Designing a nanobody against an SCP2 domain-containing protein

The target is an SCP2 domain-containing protein, or possibly one domain of it, with this sequence: MNAKEKLRALVEKMNREPAHIAEEKDRVFQFDLKESGSIQVQFKDGKAYMIEEATEEPNVTLKMNDESFIKMLNDDLNTTMAFMSGKLKVDGSMGLAMKLQQLVKEYKEVS

The binding site combines a helical patch rich in methionine and phenylalanine with a neighbouring strand and loop, which offer charged side chains and exposed backbone.

The binder is a 124-residue nanobody that starts with this sequence: QVQLQESGGGLVQAGGSLRLSCATSTHLGYIVSIAWFRQAPGKEREFVAVLNLRLGETDYANSVKNRFTISRDNAKNTVYLQMNSLKPEDTAVYYCAALIRQDEDQFSKELKNWGQGTQVTVSS

Computed backbone of the complex, before any changes:
């Protein structure tokens, strides 16, 4: 699956089993992907929305190549190590980037 | 705020070894990760090695893999870079940088805690 398809699958899973996002604050995550361009995920009222044209004001922007993004969605990317090595750039809170990593890990257990 | 001090640089012949030290002003328990970077004259600063202090994970730039090893000594609040099989291309100022635990809600595009650097010169 490419980066967009992988992200869409995760967002659909989040809405099927919303327990892990039910108490998430309303926020917009932006992903600036070197090959695929900018994509957003909005958390709003306990649901997640994939926005394929970056039209919302982001709370955090994560910049990486598509390979790293796919690894992140597979729970195969350590966010801290990627940041320290320069594979990941963060415009906003590292705490939000780490929150996203936590959510990905939690949804790995969901079919 | 954390202070970082590099040491151990110097002049060495190609094929030789050096160990750099990155001493921190605080207990390593307050630091998430330490990385080494280097900058040669006229070039951009480049990543060399990283150690996650919580998990013990390491990663290296392809140009230094199997020659450089990053490690720690918690009792001395120090992270090391062991550099073996040195080449003239390794000549640079080496910097350590840290990500501290207090960074969760701060706006951060890049690492903010850097040492002053130590010169490594590898002669042919």
């Amino acid at each position: 699956m490419n980066a967009k398809e992988k992200l869409r699958a995760l967002v659909e899973k989040m809405n099927r089993e919303p327990a892990h996002i039910a108490e998430e604050k309303d926020r917009v995550f932006q992903f600036d992907l070197k090959e695929s361009g900018s994509i957003q995920v909005q958390f709003k009222d306990g649901k997640a929305y994939m926005i394929e044209e970056a039209t919302e004001e982001p709370n955090v922007t994560l910049k990486m190549n598509d390979e790293s993004f796919i690894k992140m969605l597979n729970d195969d990317l350590n966010t801290t190590m990627a940041f320290m090595s320069g594979k990941l750039k963060v415009d906003g809170s590292m705490g939000l980037a780490m929150k996203l990593q936590q959510l990905v890990k939690e949804y790995k257990e969901v079919s | 705020q954390v202070q970082l001090q590099e040491s151990g640089g110097g002049l060495v012949q190609a094929g030789g070894s050096l160990r750099l030290s990155c001493a921190t002003s605080t207990h390593l328990g307050y630091i998430v990760s330490i990385a080494w970077f280097r900058q040669a004259p006229g070039k951009e600063r480049e990543f060399v090695a990283v150690l996650n202090l919580r998990l013990g994970e390491t990663d290296y730039a392809n140009s230094v893999k199997n020659r450089f090893t990053i490690s720690r000594d918690n009792a001395k609040n120090t992270v090391y870079l062991q550099m073996n099989s040195l080449k003239p291309e390794d000549t640079a100022v080496y910097y350590c940088a840290a990500l501290i635990r207090q960074d969760e809600d701060q706006f951060s595009k890049e690492l903010k805690n850097w040492g002053q650097g130590t010169q490594v010169t590898v002669s042919s």

Every structure and binding outcome here is a computed prediction, not a measurement. Residues are numbered sequentially along each chain, without an antibody numbering scheme. Each step makes one or more replacements in the parent, meaning the best design so far.

True or false: L111K, in the binder's CDR3, makes it bind less tightly than the starting design. True, predicted binding is far weaker. In the parent, L111 rests against the target's F83 and M84, whereas the variant cannot be placed on the target with confidence. Lysine probably pays heavily for bringing a charge to this nonpolar surface. The starting design remains the parent.

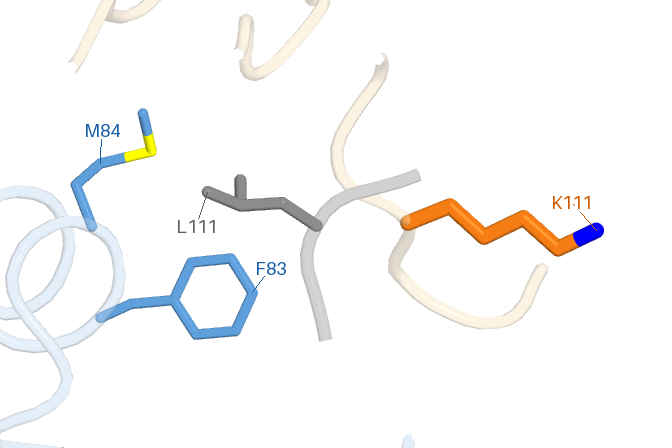
L111K laid onto the parent's pose, with the old side chain in gray, the new one in orange, and target residues F83 and M84 in blue. Each close-up shows one of several predicted models, with close polar atoms joined by dashes; the description keeps to bonds found in a majority of the models.

Do E57S, Q106Y and S108T together compromise binding? Yes, modelled binding is weaker, and all three are dropped. In CDR2, E57 hydrogen-bonds to target N78 and lies against M81. In CDR3, Q106 skims target G92, S93 and M94, while S108 pairs its backbone with that of G92. The variant has no reliable pose, and the loss cannot be assigned to any single replacement.

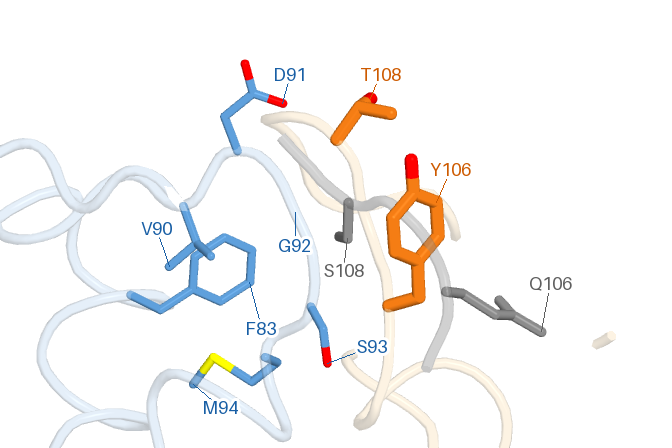
S108T and Q106Y, with target F83 and the stretch from V90 to M94.

Should E104I, in CDR3, be considered a downgrade from the parent? No, it is a predicted upgrade. The glutamate has backbone hydrogen bonds with target S93 and G95. Isoleucine keeps the G95 bond, trades the S93 bond for backbone pairing with M94, and nestles against M94 and M98. A nonpolar side chain plausibly suits these methionines better than a carboxylate does. The E104I design becomes the parent.

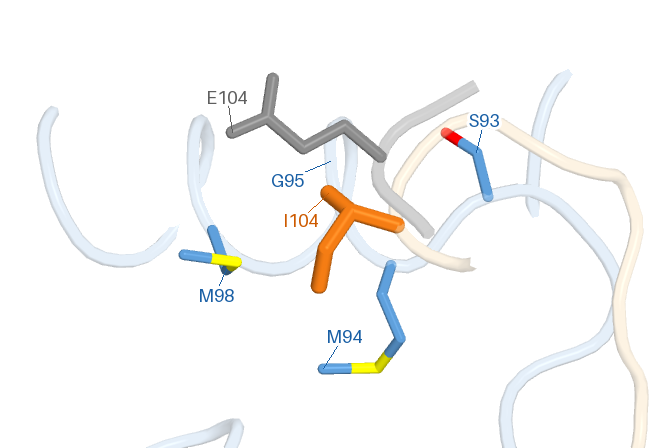
E104I, with target residues S93, M94, G95 and M98.

Does V32Q, in CDR1, make the nanobody bind less or more tightly? Less tightly, by prediction, so valine stays. Both side chains only graze target T80, and the contacts do not explain the difference.

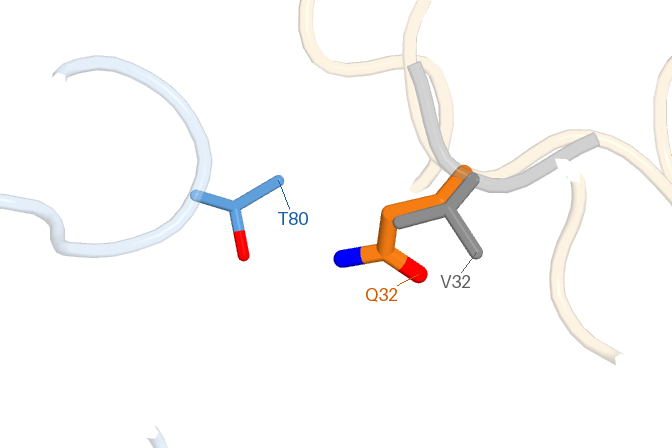
V32Q beside target T80.

Is V50L, in CDR2, deleterious to binding? Yes, it is predicted to be severely so, and it is discarded. V50 fits against target M81 and M84, but with leucine no dependable complex emerges. Leucine is also hydrophobic, yet it is larger and branches farther from the backbone, which suggests that this spot is selective for size and shape.

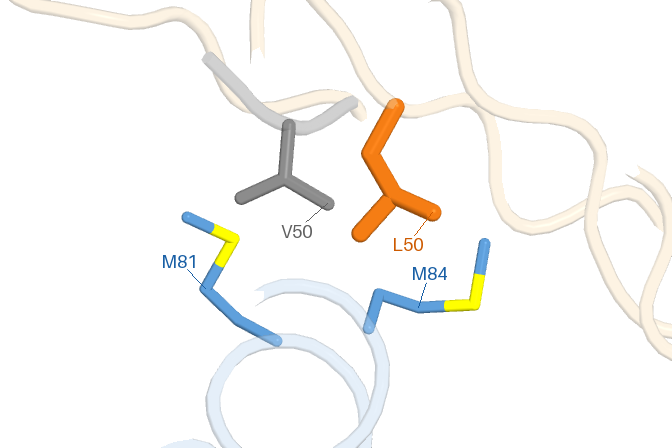
V50L, with target residues M81 and M84.

What verdict would you give I104R? Unfavourable; computed binding goes down, and isoleucine stays. Arginine retains the backbone bonds with target M94 and G95 and the packing against M94 and M98, and even adds a backbone hydrogen bond to S93. The contacts alone therefore do not account for the decline. Since isoleucine outperforms both glutamate and arginine, a charge of either sign may be unwelcome beside these methionines.

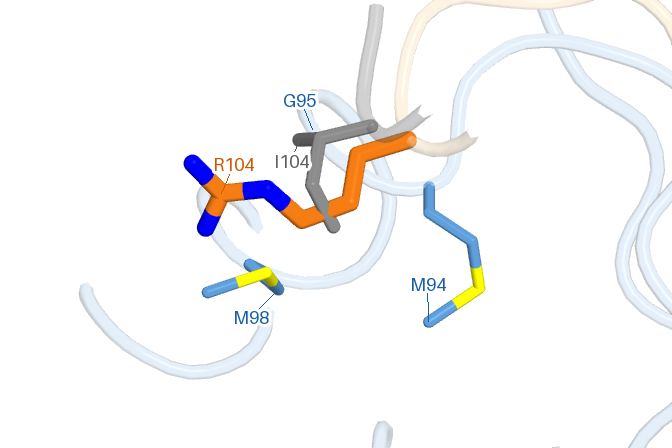
I104R, with target residues M94, G95 and M98.

True or false: L99A, in CDR3, loosens the parent's hold on the target. True, and the predicted loss is large. L99 covers target F83 and M84, while the alanine variant finds no convincing pose. A lone methyl group probably cannot fill the space that leucine occupies. The parent is unchanged.

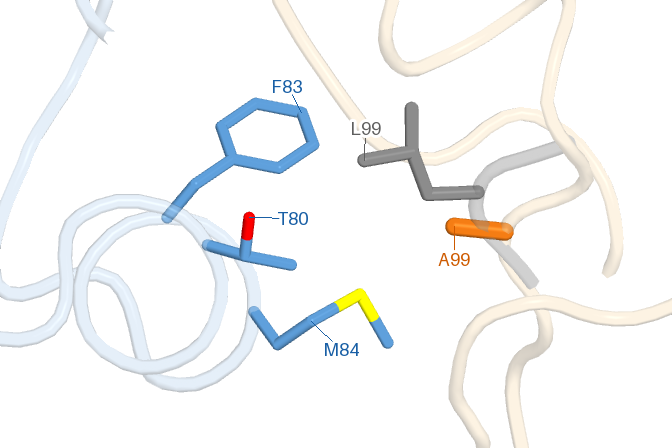
L99A, with target residues T80, F83 and M84.

Does D59K, in CDR2, compromise binding? Yes, predicted binding is compromised. D59 forms a salt bridge with target K87. With lysine the bridge is gone and the binder adopts a different pose, in which K59 lies against target F83 and hydrogen-bonds to the backbone of V90. Turning an attraction to K87 into a repulsion may drive the shift, and the new contacts apparently do not compensate. Aspartate is retained.

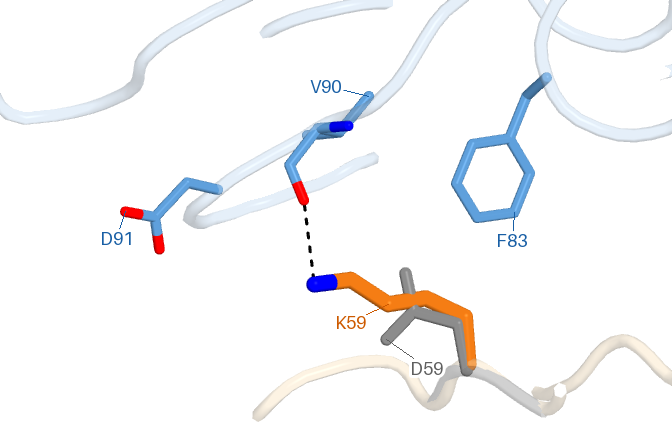
D59K, with the old binder laid onto the new pose and target residues F83, V90 and D91 drawn.

Is A98N, at the start of CDR3, a downgrade? Yes, a steep one in the prediction, so alanine stays. A98 makes only glancing contact with target M84, yet the asparagine variant cannot be positioned reliably. There may be too little room for a larger, polar group next to the binder's L99, or the replacement may disturb the base of the loop.

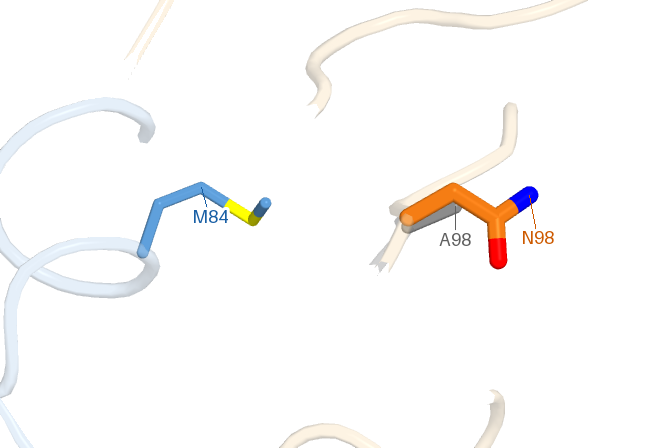
A98N beside target M84.

Does the L99T variant bind less or more tightly than the parent? It is expected to bind less tightly and is set aside. Where leucine presses on target F83 and M84, threonine merely brushes T80 and M84. Elsewhere, the binder's framework residue F47 gains packing with M84, and its F107 loses packing with target G92. Together with L99A, this step suggests that position 99 needs leucine's nonpolar reach.

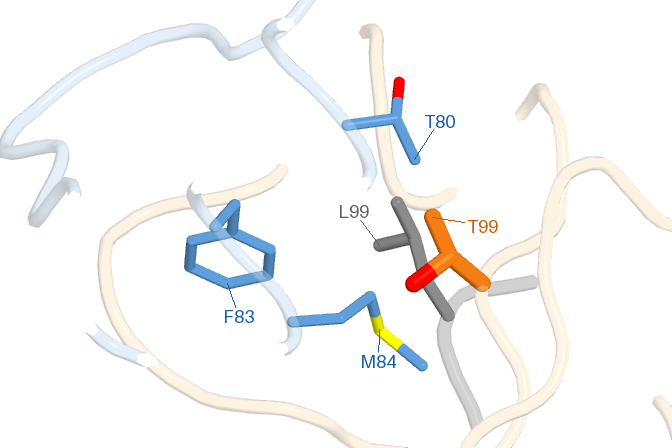
L99T, with target residues T80, F83 and M84.

Is E57T deleterious to binding? No, it is predicted to be neutral, and the parent keeps E57. Threonine gives up the hydrogen bond to target N78 and has only faint contact with M81. The glutamate's interactions thus appear dispensable, perhaps because water can satisfy the same polar groups about as well.

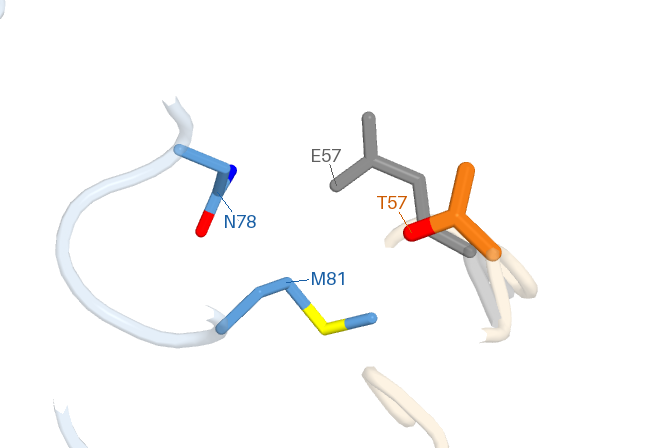
E57T, with target residues N78 and M81.

What verdict does E110S, in CDR3, deserve? Neutral; modelled binding is essentially flat, and the replacement is not kept. Glutamate and serine each just reach target F83, so in this arrangement of the loop the negative charge seems to matter little.

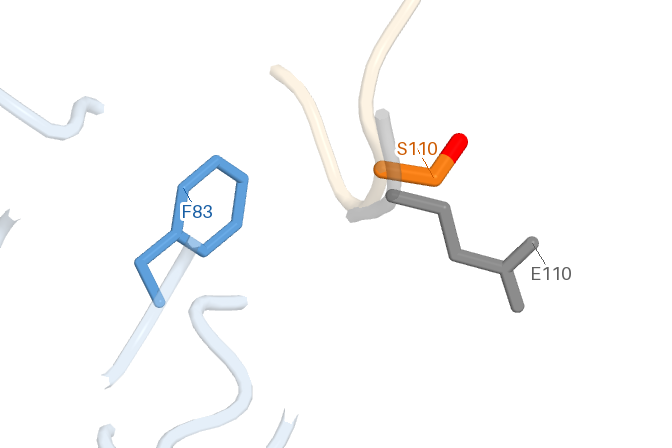
E110S beside target F83.

True or false: combining D105Y, F107D and L111A in CDR3 weakens binding. True, the variant is predicted to bind less tightly, and the parent stands. D105 lightly touches target S93 and G95, whereas tyrosine has no lasting contact. F107 leans on target D91 and G92, whereas aspartate only skims G92 and S93. A111 still meets target M84 but loses F83, and the binder's S33 also loses its packing with M84. Thinner coverage of the hydrophobic patch is a plausible cause, though this step isolates none of the replacements.

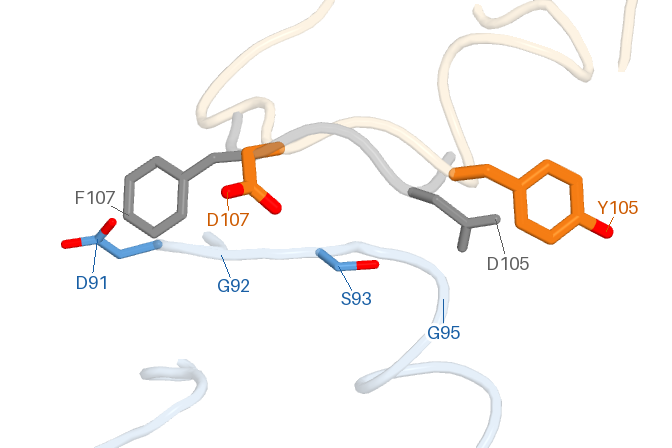
F107D and D105Y, with target residues D91, G92, S93 and G95.

Do F107D, E110T and K112L, all in CDR3, together compromise binding? They do not; they strengthen predicted binding, and all three join E104I in the new parent. K112 has no persistent target contact, but L112 settles against F83 and M84. Where E110 only grazes target F83, T110 pairs backbones with G92, hydrogen-bonds to the backbone of M94 and packs against that residue. D107 gives up phenylalanine's contacts with target D91 and G92 and just brushes S93.

The rest of the loop changes partners too. The binder's D105 and Q106 gain backbone hydrogen bonds to target S93, and Q106 also bonds to target R27. Meanwhile, I104 loses its backbone pairing with target M94 and G95, and S108 loses its pairing with G92. The gain may come from a rearranged CDR3 that fits both the patch and the target loop, but no single replacement can take the credit.

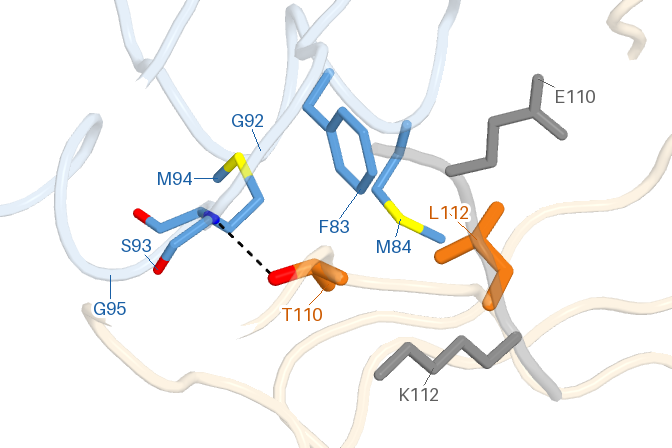
E110T and K112L, with the old binder laid onto the new pose and target F83, M84 and G92 to G95 drawn.

Should D105R be considered a downgrade from this parent? Yes, a large predicted downgrade, so aspartate stays. Arginine loses the backbone hydrogen bond to target S93 and hardly touches that residue. The binder's Q106 loses its bonds to R27 and S93, and its I104 leaves target M98 to pack against G95 and bond with S93. Binder S108 gains a hydrogen bond to the backbone of target V90. These scattered changes suggest that D105 supports a loop shape that a long, positive side chain upsets.

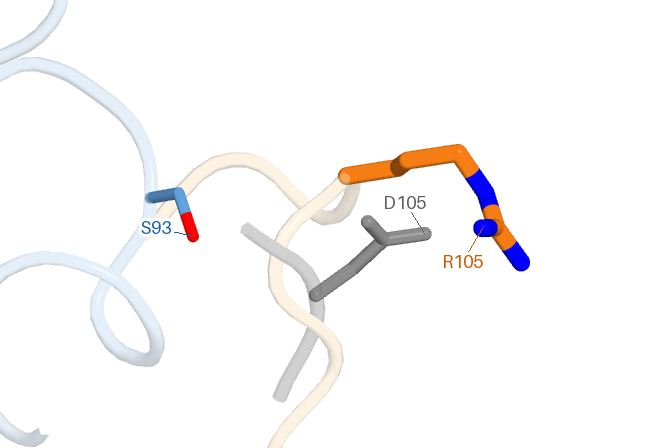
D105R beside target S93.

Does T58A, in CDR2, give looser or tighter binding? Neither; computed binding is about equal, and T58 is retained. Both residues make only marginal contact with target M81, which fits a peripheral role. The binder's I104 gains packing with target M94, without evident benefit.

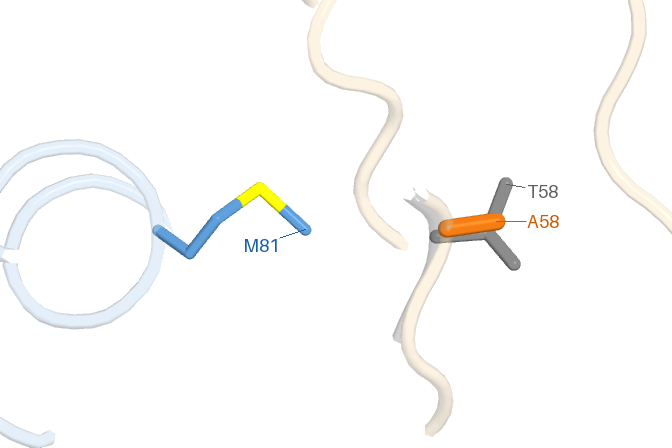
T58A beside target M81.

The best design overall carries E104I, F107D, E110T and K112L. It is predicted to bind far better than the starting nanobody, with moderate confidence in its modelled interface.

Its sequence is: QVQLQESGGGLVQAGGSLRLSCATSTHLGYIVSIAWFRQAPGKEREFVAVLNLRLGETDYANSVKNRFTISRDNAKNTVYLQMNSLKPEDTAVYYCAALIRQDIDQDSKTLLNWGQGTQVTVSS

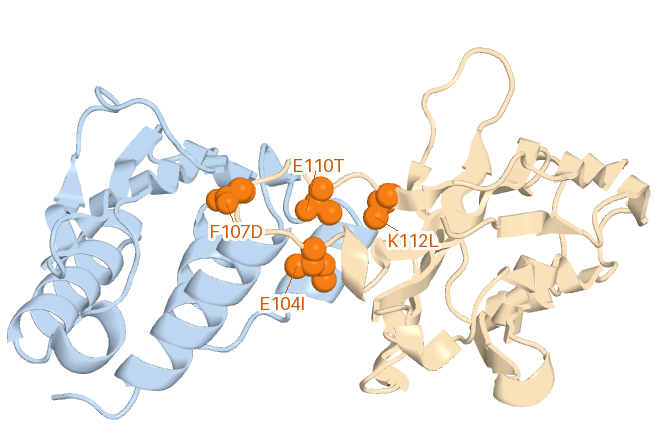
The whole final complex, with the target in pale blue, the binder in pale orange and the side chains that differ from the start as orange spheres.

Against this target, the predictions favour closely fitted nonpolar side chains over M81, F83 and M84. In the binder, that means valine at 50, leucine at 99 and another CDR3 leucine, supplied first by position 111 and finally by 112. The binder's S33, A35, F47 and N52 also contact this helix, though none is tested by replacement. Isoleucine is the preferred residue of those tried at 104, near target M98.

Around that core, the predictions favour aspartate at binder position 59, opposite target K87, and a CDR3 whose D105, Q106 and T110 hydrogen-bond along target G92 to M94, with K109 forming a salt bridge to target D91. Binder positions 57 and 58 tolerate threonine and alanine respectively. The replacements to avoid are those that shrink L99, enlarge V50, put a charge at 104 or on the leucine covering the patch, reverse the charge at 59 or 105, or bring larger polar side chains to 32 and 98.